# Mutating an antibody Fv against a VOC family protein

A glutamate on a helix, with an arginine on a strand close by, marked this site on a VOC family protein from Nitrososphaerota. The binder was an antibody Fv, made of VH and VL. All structures and binding effects described here came from computation, and only experiments could confirm them.

Target: MPRISYLDFSAEDPERAVNFYNKVFGWQINKWEGPMEYWEIKTGEANELGIDGGLSKRDRIGQWITPFINVTSADQYTSKIEAGGGRIIQPKTAIPGIGYTLLFKDTESNTIGLFEENKNAK

Starting Fv: VH: QVQLQESGPGLVKPSETLSLTCTVSGSSLSQYAWHWVRQPPGKGLEGLGVITYSDRAFYNSALMSRVTISKDNSKSQVSLKMSSLTAADTAVYYCARDNGDFGLDVWGQGTTVTVSS VL: DIQMTQSPSSLSASLGDRVTISCSASQGISGDLNWYQQKPDGTVKLLIYYASNLESGVPSRFSGSGSGTDYTLTISSLQPEDIATYYCQQSFTYRATFGGGTKLEIK

The predicted pose of the binder on its target:
Amino acid sequence: MPRISYLDFSAEDPERAVNFYNKVFGWQINKWEGPMEYWEIKTGEANELGIDGGLSKRDRIGQWITPFINVTSADQYTSKIEAGGGRIIQPKTAIPGIGYTLLFKDTESNTIGLFEENKNAK
Amino acid sequence: QVQLQESGPGLVKPSETLSLTCTVSGSSLSQYAWHWVRQPPGKGLEGLGVITYSDRAFYNSALMSRVTISKDNSKSQVSLKMSSLTAADTAVYYCARDNGDFGLDVWGQGTTVTVSS
Amino acid sequence: DIQMTQSPSSLSASLGDRVTISCSASQGISGDLNWYQQKPDGTVKLLIYYASNLESGVPSRFSGSGSGTDYTLTISSLQPEDIATYYCQQSFTYRATFGGGTKLEIK
């Protein structure tokens, strides 16, 4: 069953945001060693109720917080989203070694992500 | 460098079917949606429709009975067909690439179509 | 379909003037609005996407603002190369619609 499993924060000043959430809530926020500028957010232990996330520099005015829905296949949901009245705004994109992401607008113009885990993604 | 080039007949007769092709170079067809837009002489831009990532087409409500948009990924081509032409269909026809939240970021130069007996 | 109303339909201004162009949607479009420049030769270019984001290579004298139903394009200091017709376009749905255009001329 597809569930929201990840929140992607955007920030004008990522280091300022990192410091804020670490100081106020004790979140572990570490810069990702991958090919793009990104911070991984761990909000608690694996057995605690909660959602982990990430953070990146805002790349356009109006970018906010993007919830990600885990799916087994982003391709299967592309057609369902469009048939349901949504719009794809960033097609399926590989994060090498991790999986695939896709961004869409729902009928209310909220930006929502899909994540398909796949360790063979290239 | 991404380039879009419209091609087709410049002169067509009333009641015939217009067939235009947009040839795309420097860009994947499947990673974007693709629009057709026209402009009658002295008038504004009018969207005709779009073919999306899932190969669905959405059309201008006033024209949807006469317009078909399709694409051929292997030829890097997006096509427009419009049936039952009248003089009111005389226009410059453009294709454009839809980059989601980033707008229609690449446009063709346009092709002029005149509908005249 | 969502109707886009653009005003004025034409505008005369002097070089160096601040120019504003308005666009109104028949319903809220949540900032899914783009602005295009069409030069006299028919060439169309994207200027502003998602209401207020400047496309790469567009001079910083161009800016966009607005929310809900009402949006504005501003040229802070008119230059000779800015003589063109300007269009707004909503992307709230796949059935994109355009404003009627604003023809910008030199006084």
């Amino acid at each position: 069953m597809p569930r929201i499993s990840y929140l992607d924060f955007s920030a004008e000043d990522p280091e300022r945001a990192v410091n804020f959430y670490n100081k106020v809530f004790g979140w572990q926020i570490n810069k990702w060693e991958g090919p793009m500028e990104y911070w991984e957010i761990k909000t608690g232990e694996a057995n605690e109720l909660g959602i982990d996330g990430g953070l990146s520099k805002r790349d356009r005015i109006g970018q906010w917080i993007t919830p990600f829905i885990n799916v087994t296949s982003a391709d299967q949901y592309t057609s369902k989203i469009e048939a349901g009245g949504g719009r794809i705004i960033q097609p399926k994109t590989a994060i090498p070694g991790i999986g695939y992401t896709l961004l869409f607008k729902d009928t209310e113009s909220n930006t929502i992500g899909l994540f398909e885990e796949n360790k063979n993604a290239k | 460098q991404v380039q879009l080039q419209e091609s087709g007949p410049g002169l067509v007769k009333p009641s015939e079917t217009l067939s235009l092709t947009c040839t795309v170079s420097g860009s994947s067809l499947s990673q974007y949606a693709w629009h057709w837009v026209r402009q009658p002489p002295g008038k504004g831009l009018e969207g005709l429709g779009v073919i999306t990532y899932s190969d669905r087409a959405f059309y201008n409500s006033a024209l949807m009975s006469r317009v078909t948009i399709s694409k051929d990924n292997s030829k890097s081509q997006v096509s427009l067909k419009m049936s039952s032409l009248t003089a009111a269909d005389t226009a410059v026809y453009y294709c454009a690439r839809d980059n989601g939240d980033f707008g229609l970021d690449v446009w063709g130069q346009g092709t002029t179509v005149t509908v005249s007996s | 379909d969502i109707q886009m109303t653009q005003s004025p339909s034409s505008l005369s201004a002097s070089l160096g003037d601040r120019v504003t162009i308005s666009c109104s949607a028949s319903q809220g479009i949540s900032g899914d609005l783009n602005w295009y420049q069409q030069k006299p030769d028919g060439t169309v270019k994207l200027l502003i996407y998602y209401a207020s984001n400047l496309e790469s290579g567009v001079p910083s004298r161009f800016s966009g603002s607005g929310s809900g139903t009402d949006y504005t394009l501003t040229i802070s200091s008119l230059q000779p190369e800015d003589i063109a017709t300007y269009y707004c376009q909503q992307s709230f749905t796949y059935r994109a619609t355009f404003g009627g255009g604003t023809k910008l001329e030199i006084k």

Numbering is sequential along each chain. Binder residues carry VH or VL, and residues without a chain label belong to the target.

The glutamate, E82, started out hydrogen-bonded to VH T52, VH S54 and VL Y94. The arginine, R87, formed a salt bridge with VL D32, while R60 and K105 paired with VH D101. I88, I89 and P91 offered nonpolar surface. Each mutant was compared with the parent sequence, meaning the best design up to that point.

## VH S54V

VH S54V weakened the modelled interaction. In CDR-H2, the serine had rested against S79 and hydrogen-bonded to E82. Valine, which has no hydroxyl, lay against T78 instead, and the bond from VH R56 to S79 also disappeared. New contacts from VH Y53 and VH F58 evidently did not make up for the polar ones lost.

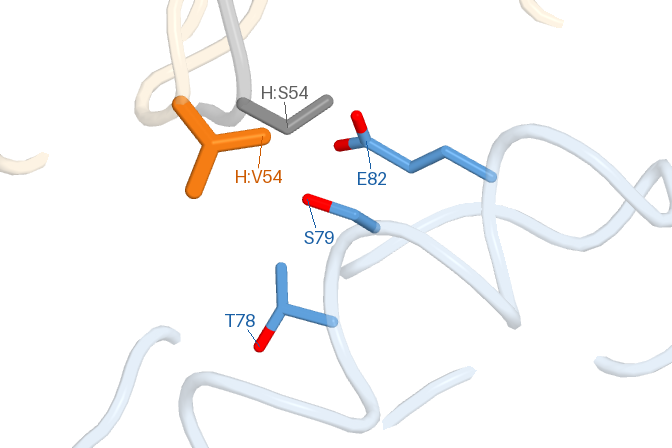
VH S54V near T78, S79 and E82, with the old side chain in gray, the new one in orange and target residues in blue. Dashes in these pictures mark polar contacts in a single prediction; the text follows the consensus of the predictions, so the two can differ.

## VH R56F

Predicted binding was essentially unchanged by VH R56F. Phenylalanine gave up the arginine's hydrogen bond to S79 but still covered E82 and A83, suggesting that this CDR-H2 position did not need a positive charge. The parent sequence was retained.

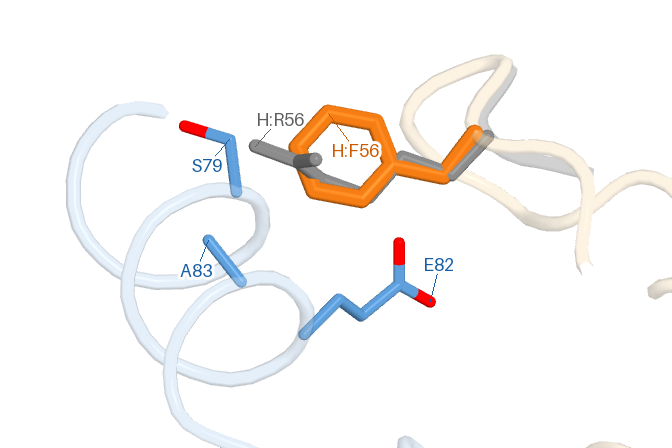
VH R56F beside S79, E82 and A83.

## VH S54V and VH D101E

Together, VH S54V and VH D101E were predicted to impair binding. In CDR-H3, glutamate preserved the aspartate's salt bridges to R60 and K105 and added packing against K105. Valine again lost the bond to E82. Since VH S54V had been unfavorable alone, the longer acid offered no rescue, though it was not shown to be harmful itself.

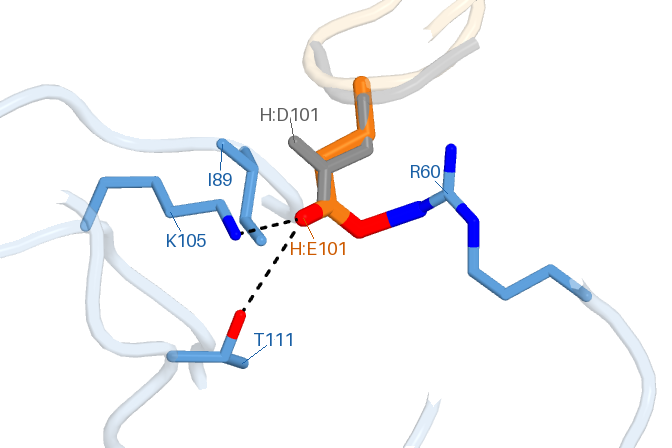
VH D101E with R60, I89, K105 and T111.

## VH G100Y

With VH G100Y, the modelled interaction became much weaker. The CDR-H3 glycine had only grazed I89, whereas tyrosine lay across I88, I89 and P91. Elsewhere, VL N53 lost its hydrogen bond to the I61 backbone and VL F92 lost its backbone bond to R87. The ring may have gained its contacts by displacing the rest of the Fv.

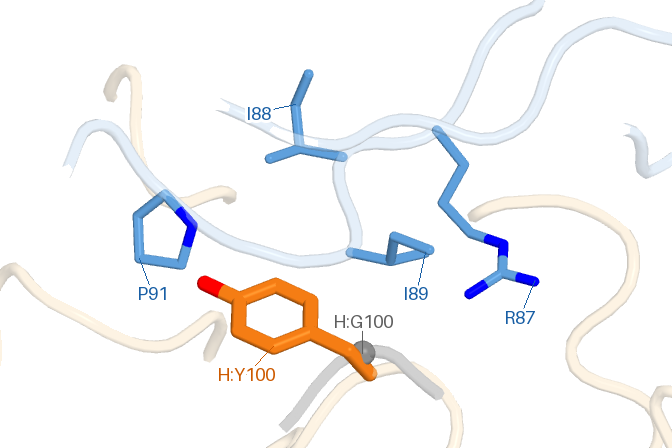
VH G100Y alongside R87, I88, I89 and P91.

## VL Y94W

VL Y94W was predicted to impair binding severely. From CDR-L3, tyrosine had packed against E82 and R87 while hydrogen-bonding to E82 and the I88 backbone. Tryptophan kept only the R87 contact, and VH S54 and VH R56 lost contacts with the helix. The larger ring apparently could not reproduce the placement of the tyrosine hydroxyl.

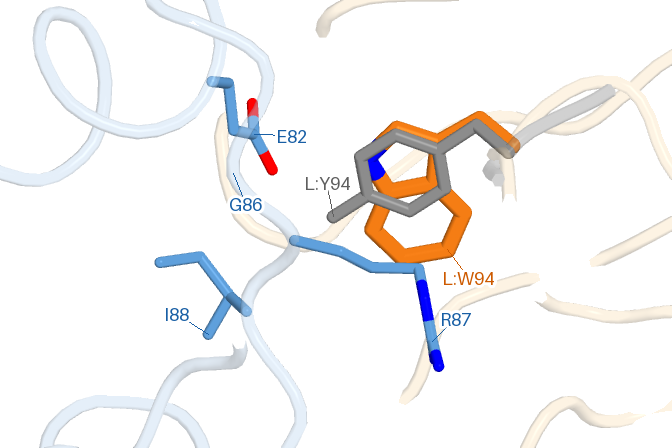
VL Y94W near E82, G86, R87 and I88.

## VH Y53F and VL Y94R

Combining VH Y53F with VL Y94R made predicted binding far worse. The complex could not be placed reliably, so the new contacts were unknown. VH Y53, in CDR-H2, had covered I88 and P91, and VL Y94 had bonded to E82 and I88. Neither mutation could be blamed separately.

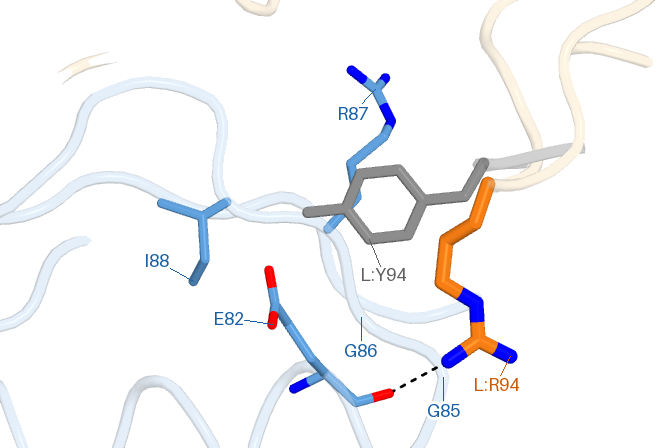
VL Y94R with E82, G85, G86, R87 and I88.

## VH Y53W and VL S91K

The modelled interaction weakened sharply with VH Y53W and VL S91K. Tryptophan covered I88 and P91 as tyrosine had. In CDR-L3, lysine retained the serine's backbone bond to R87 but put a positive charge near that arginine, and VL D32 and VL F92 lost their contacts with S109. Repulsion was a plausible cause, although the tryptophan's bulk could also have contributed.

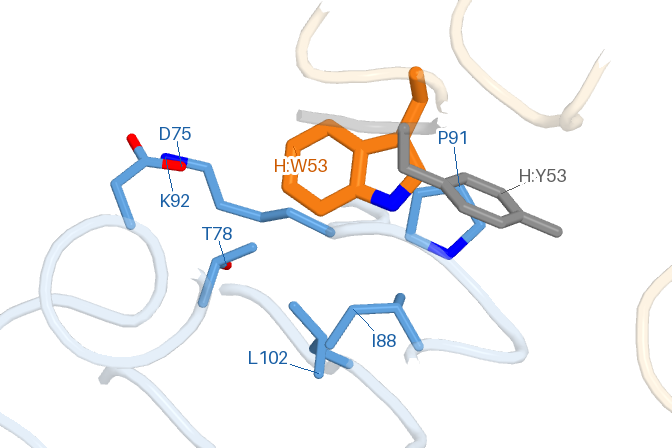
VH Y53W among D75, T78, I88, P91, K92 and L102, with the old binder laid onto the new pose.

## VH F102E

VH F102E strengthened the modelled interaction. The CDR-H3 phenylalanine had simply leaned on R60, while glutamate formed a salt bridge with it. VH D101 also gained packing against K105, although VL F92 lost its backbone bond to R87. An acid seemed to suit this basic patch better than a ring, and the mutant became the parent sequence.

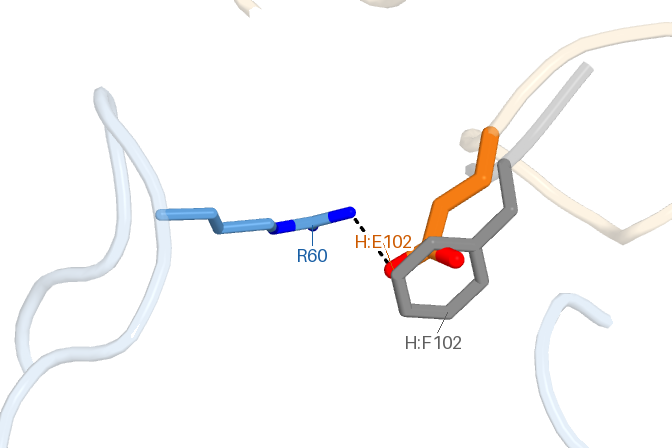
VH F102E next to R60.

## VL Y94I

Predicted binding declined with VL Y94I. Isoleucine scarcely reached R87 and made none of the tyrosine's hydrogen bonds to E82 and I88. A new backbone bond from VH G100 to R87 did not compensate, suggesting that nonpolar character alone was insufficient here.

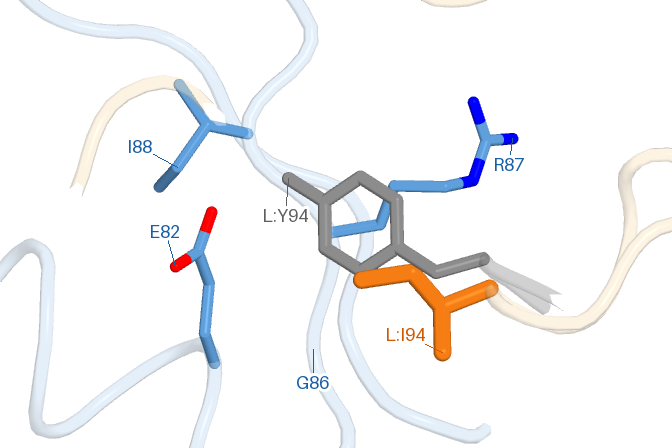
VL Y94I near E82, G86, R87 and I88.

## VH R56K and VL Y94F

The mutant carrying VH R56K and VL Y94F showed a weaker modelled interaction. Lysine only brushed the helix where arginine had packed on E82 and A83. Phenylalanine, lacking the hydroxyl, lost the bonds to E82 and I88 and sat loosely by E82, G86 and R87. This fitted a role for the hydroxyl, but the mutations were not separated.

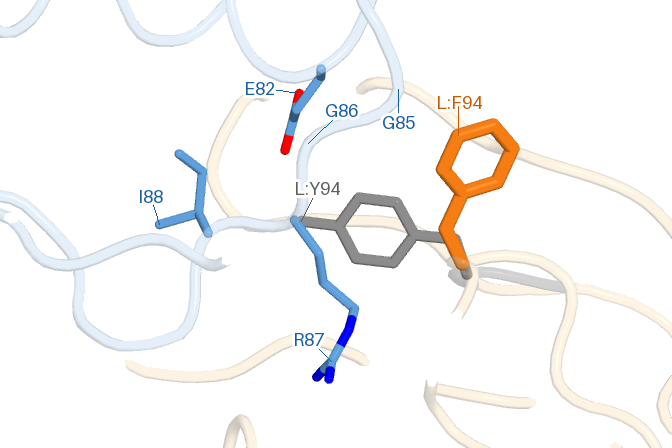
VL Y94F with E82, G85, G86, R87 and I88.

## VH D101S and VL D32V

A large loss of predicted binding followed VH D101S and VL D32V. Serine still touched I89 but could not form salt bridges with R60 and K105. In CDR-L1, valine lost the salt bridge to R87 and the hydrogen bond to S109. Even the unmutated VH E102 let go of R60. Removing these acids together probably left the target's basic residues poorly partnered.

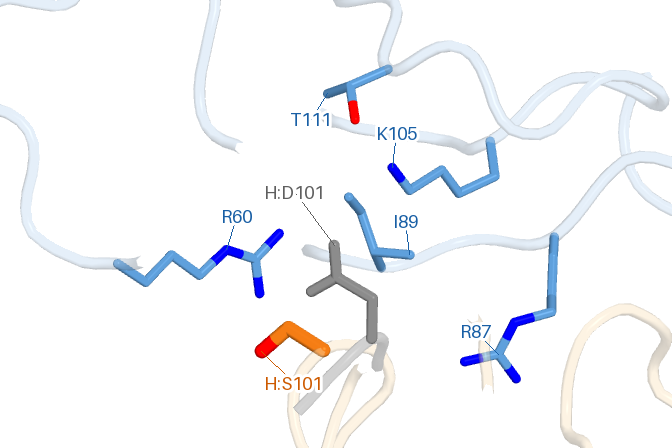
VH D101S among R60, R87, I89, K105 and T111.

## VH R56H

VH R56H left the modelled interaction about as strong as before. Histidine covered E82 and A83, as arginine did in the parent sequence, and added packing and a hydrogen bond at S79. The extra bond brought no evident benefit, and the mutation was not kept.

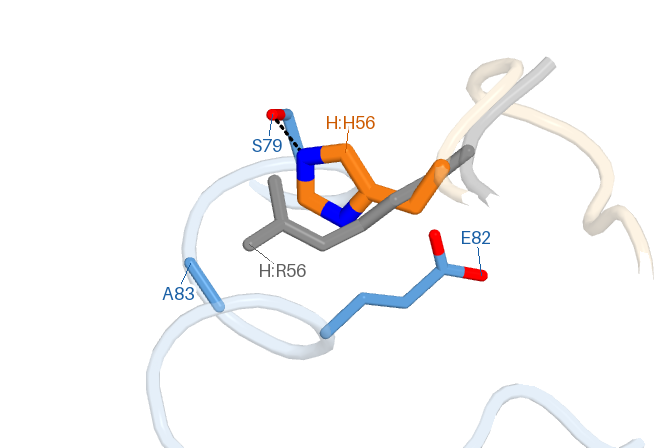
VH R56H beside S79, E82 and A83.

## VL S30K and VL N53I

VL S30K with VL N53I was predicted to impair binding. In CDR-L1, lysine packed against S109, which serine had hardly reached. In CDR-L2, isoleucine lay against R60, giving up the asparagine's packing and hydrogen bond at I61. VH D101 also lost hold of K105. The lost polar contacts may have mattered, but each mutation's share was unresolved.

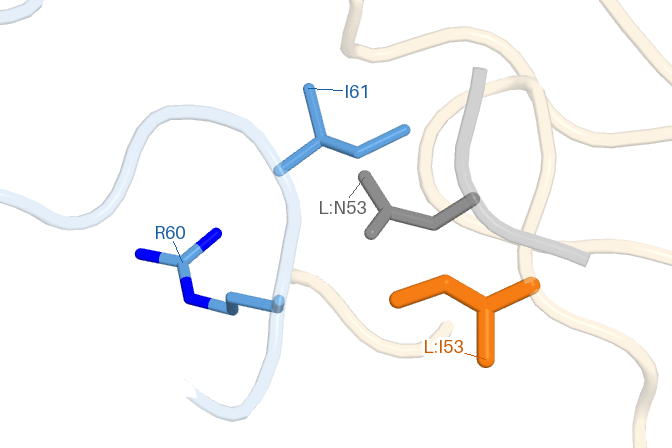
VL N53I near R60 and I61.

## VL D32L

On its own, VL D32L made the modelled interaction weaker. The aspartate's salt bridge to R87 and hydrogen bond to S109 gave way to faint leucine contacts with K105 and S109. Gains at VH G100 and VL Y50 did not offset this, supporting a need for an acid in these charged surroundings.

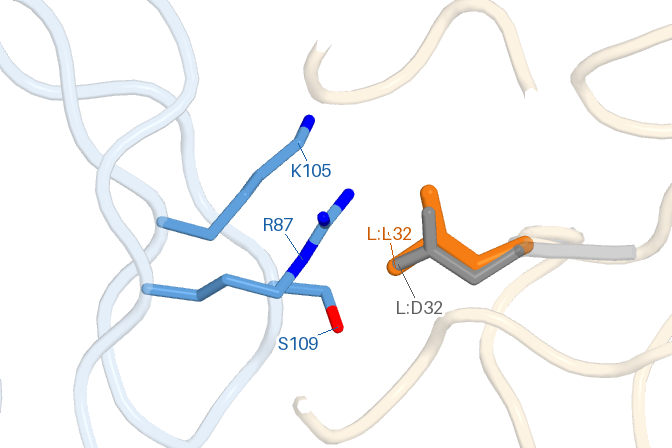
VL D32L with R87, K105 and S109.

## VH Q31R and VH Y53V

VH Q31R and VH Y53V together were predicted to improve binding. In CDR-H1, arginine kept the glutamine's contact with P91 and reached further, hydrogen-bonding to T93 and the K92 backbone. Valine touched only I88, where tyrosine had also covered T78 and P91. The new bonds, the smaller side chain or both could have helped. Both mutations entered the parent sequence.

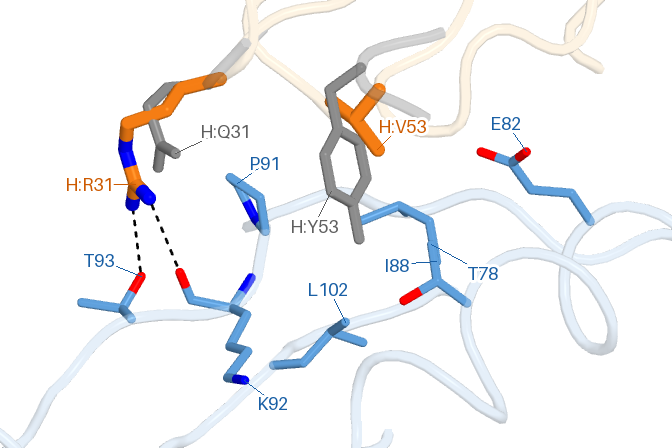
VH Q31R and VH Y53V with T78, E82, I88, P91, K92, T93 and L102.

## VH R56L and VL Y50W

The modelled interaction grew stronger with VH R56L and VL Y50W. Leucine packed on E82 and A83, without the bond to S79 that arginine made in this parent sequence. In CDR-L2, tyrosine had by now been only skimming the target, whereas tryptophan settled against R60 and G62. K105 switched its salt bridge from VH D101 to VL D32, and VH S54 added a backbone bond to E82. Better packing was a plausible explanation, though neither mutation was tested alone. Both were carried forward.

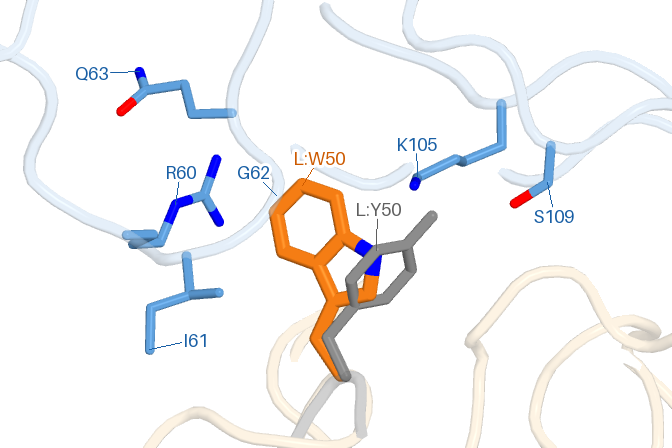
VL Y50W alongside R60, I61, G62, Q63, K105 and S109.

## VH T52S and VL Y94Q

Introducing VH T52S and VL Y94Q reduced predicted binding. In CDR-H2, serine kept the threonine's hydrogen bond to E82 but not its packing. Glutamine touched R87 and bonded to the G86 backbone, abandoning the tyrosine's links to E82 and I88. Either change could have loosened the hold on E82, and the parent sequence stood.

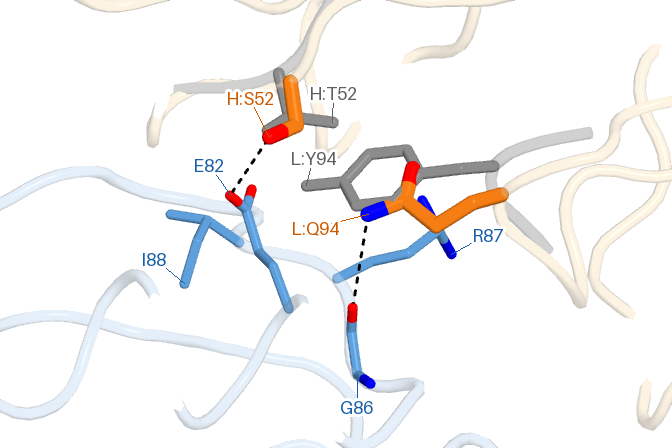
VL Y94Q and VH T52S near E82, G86, R87 and I88.

## The resulting Fv

The best design carried VH Q31R, VH Y53V, VH R56L, VH F102E and VL Y50W. Its interface was modelled with confidence, and its predicted binding was far stronger than that of the starting Fv.

Final Fv: VH: QVQLQESGPGLVKPSETLSLTCTVSGSSLSRYAWHWVRQPPGKGLEGLGVITVSDLAFYNSALMSRVTISKDNSKSQVSLKMSSLTAADTAVYYCARDNGDEGLDVWGQGTTVTVSS VL: DIQMTQSPSSLSASLGDRVTISCSASQGISGDLNWYQQKPDGTVKLLIYWASNLESGVPSRFSGSGSGTDYTLTISSLQPEDIATYYCQQSFTYRATFGGGTKLEIK

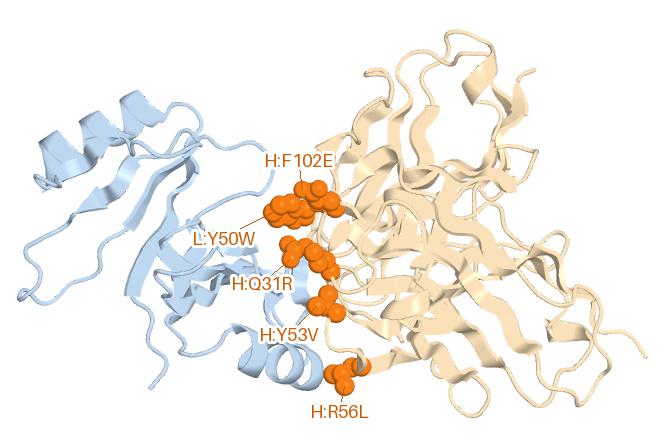
The whole final complex, with the target in pale blue, the binder in pale orange and side chains that differ from the start as orange spheres.

## What the predictions favor at this site

The predictions favored hydroxyl groups around E82, supplied by VH T52, VH S54 and VL Y94. The tyrosine also bonded to the I88 backbone, and every mutant that replaced it fared worse. The basic residues R60, R87 and K105 were best met by acids at VH 101, VH 102 and VL 32.

Arginine at VH 31, reaching K92 and T93, was favored in combination with valine at VH 53. Tryptophan at VL 50, against R60 and G62, was favored together with leucine at VH 56, a position that also tolerated arginine, phenylalanine and histidine.

The models argued against stripping hydrogen-bond partners from E82, neutralizing the acids and putting a bulky ring at VH 100. Less certainly, they also discouraged a positive charge beside R87 and the loss of the VL N53 bond to I61.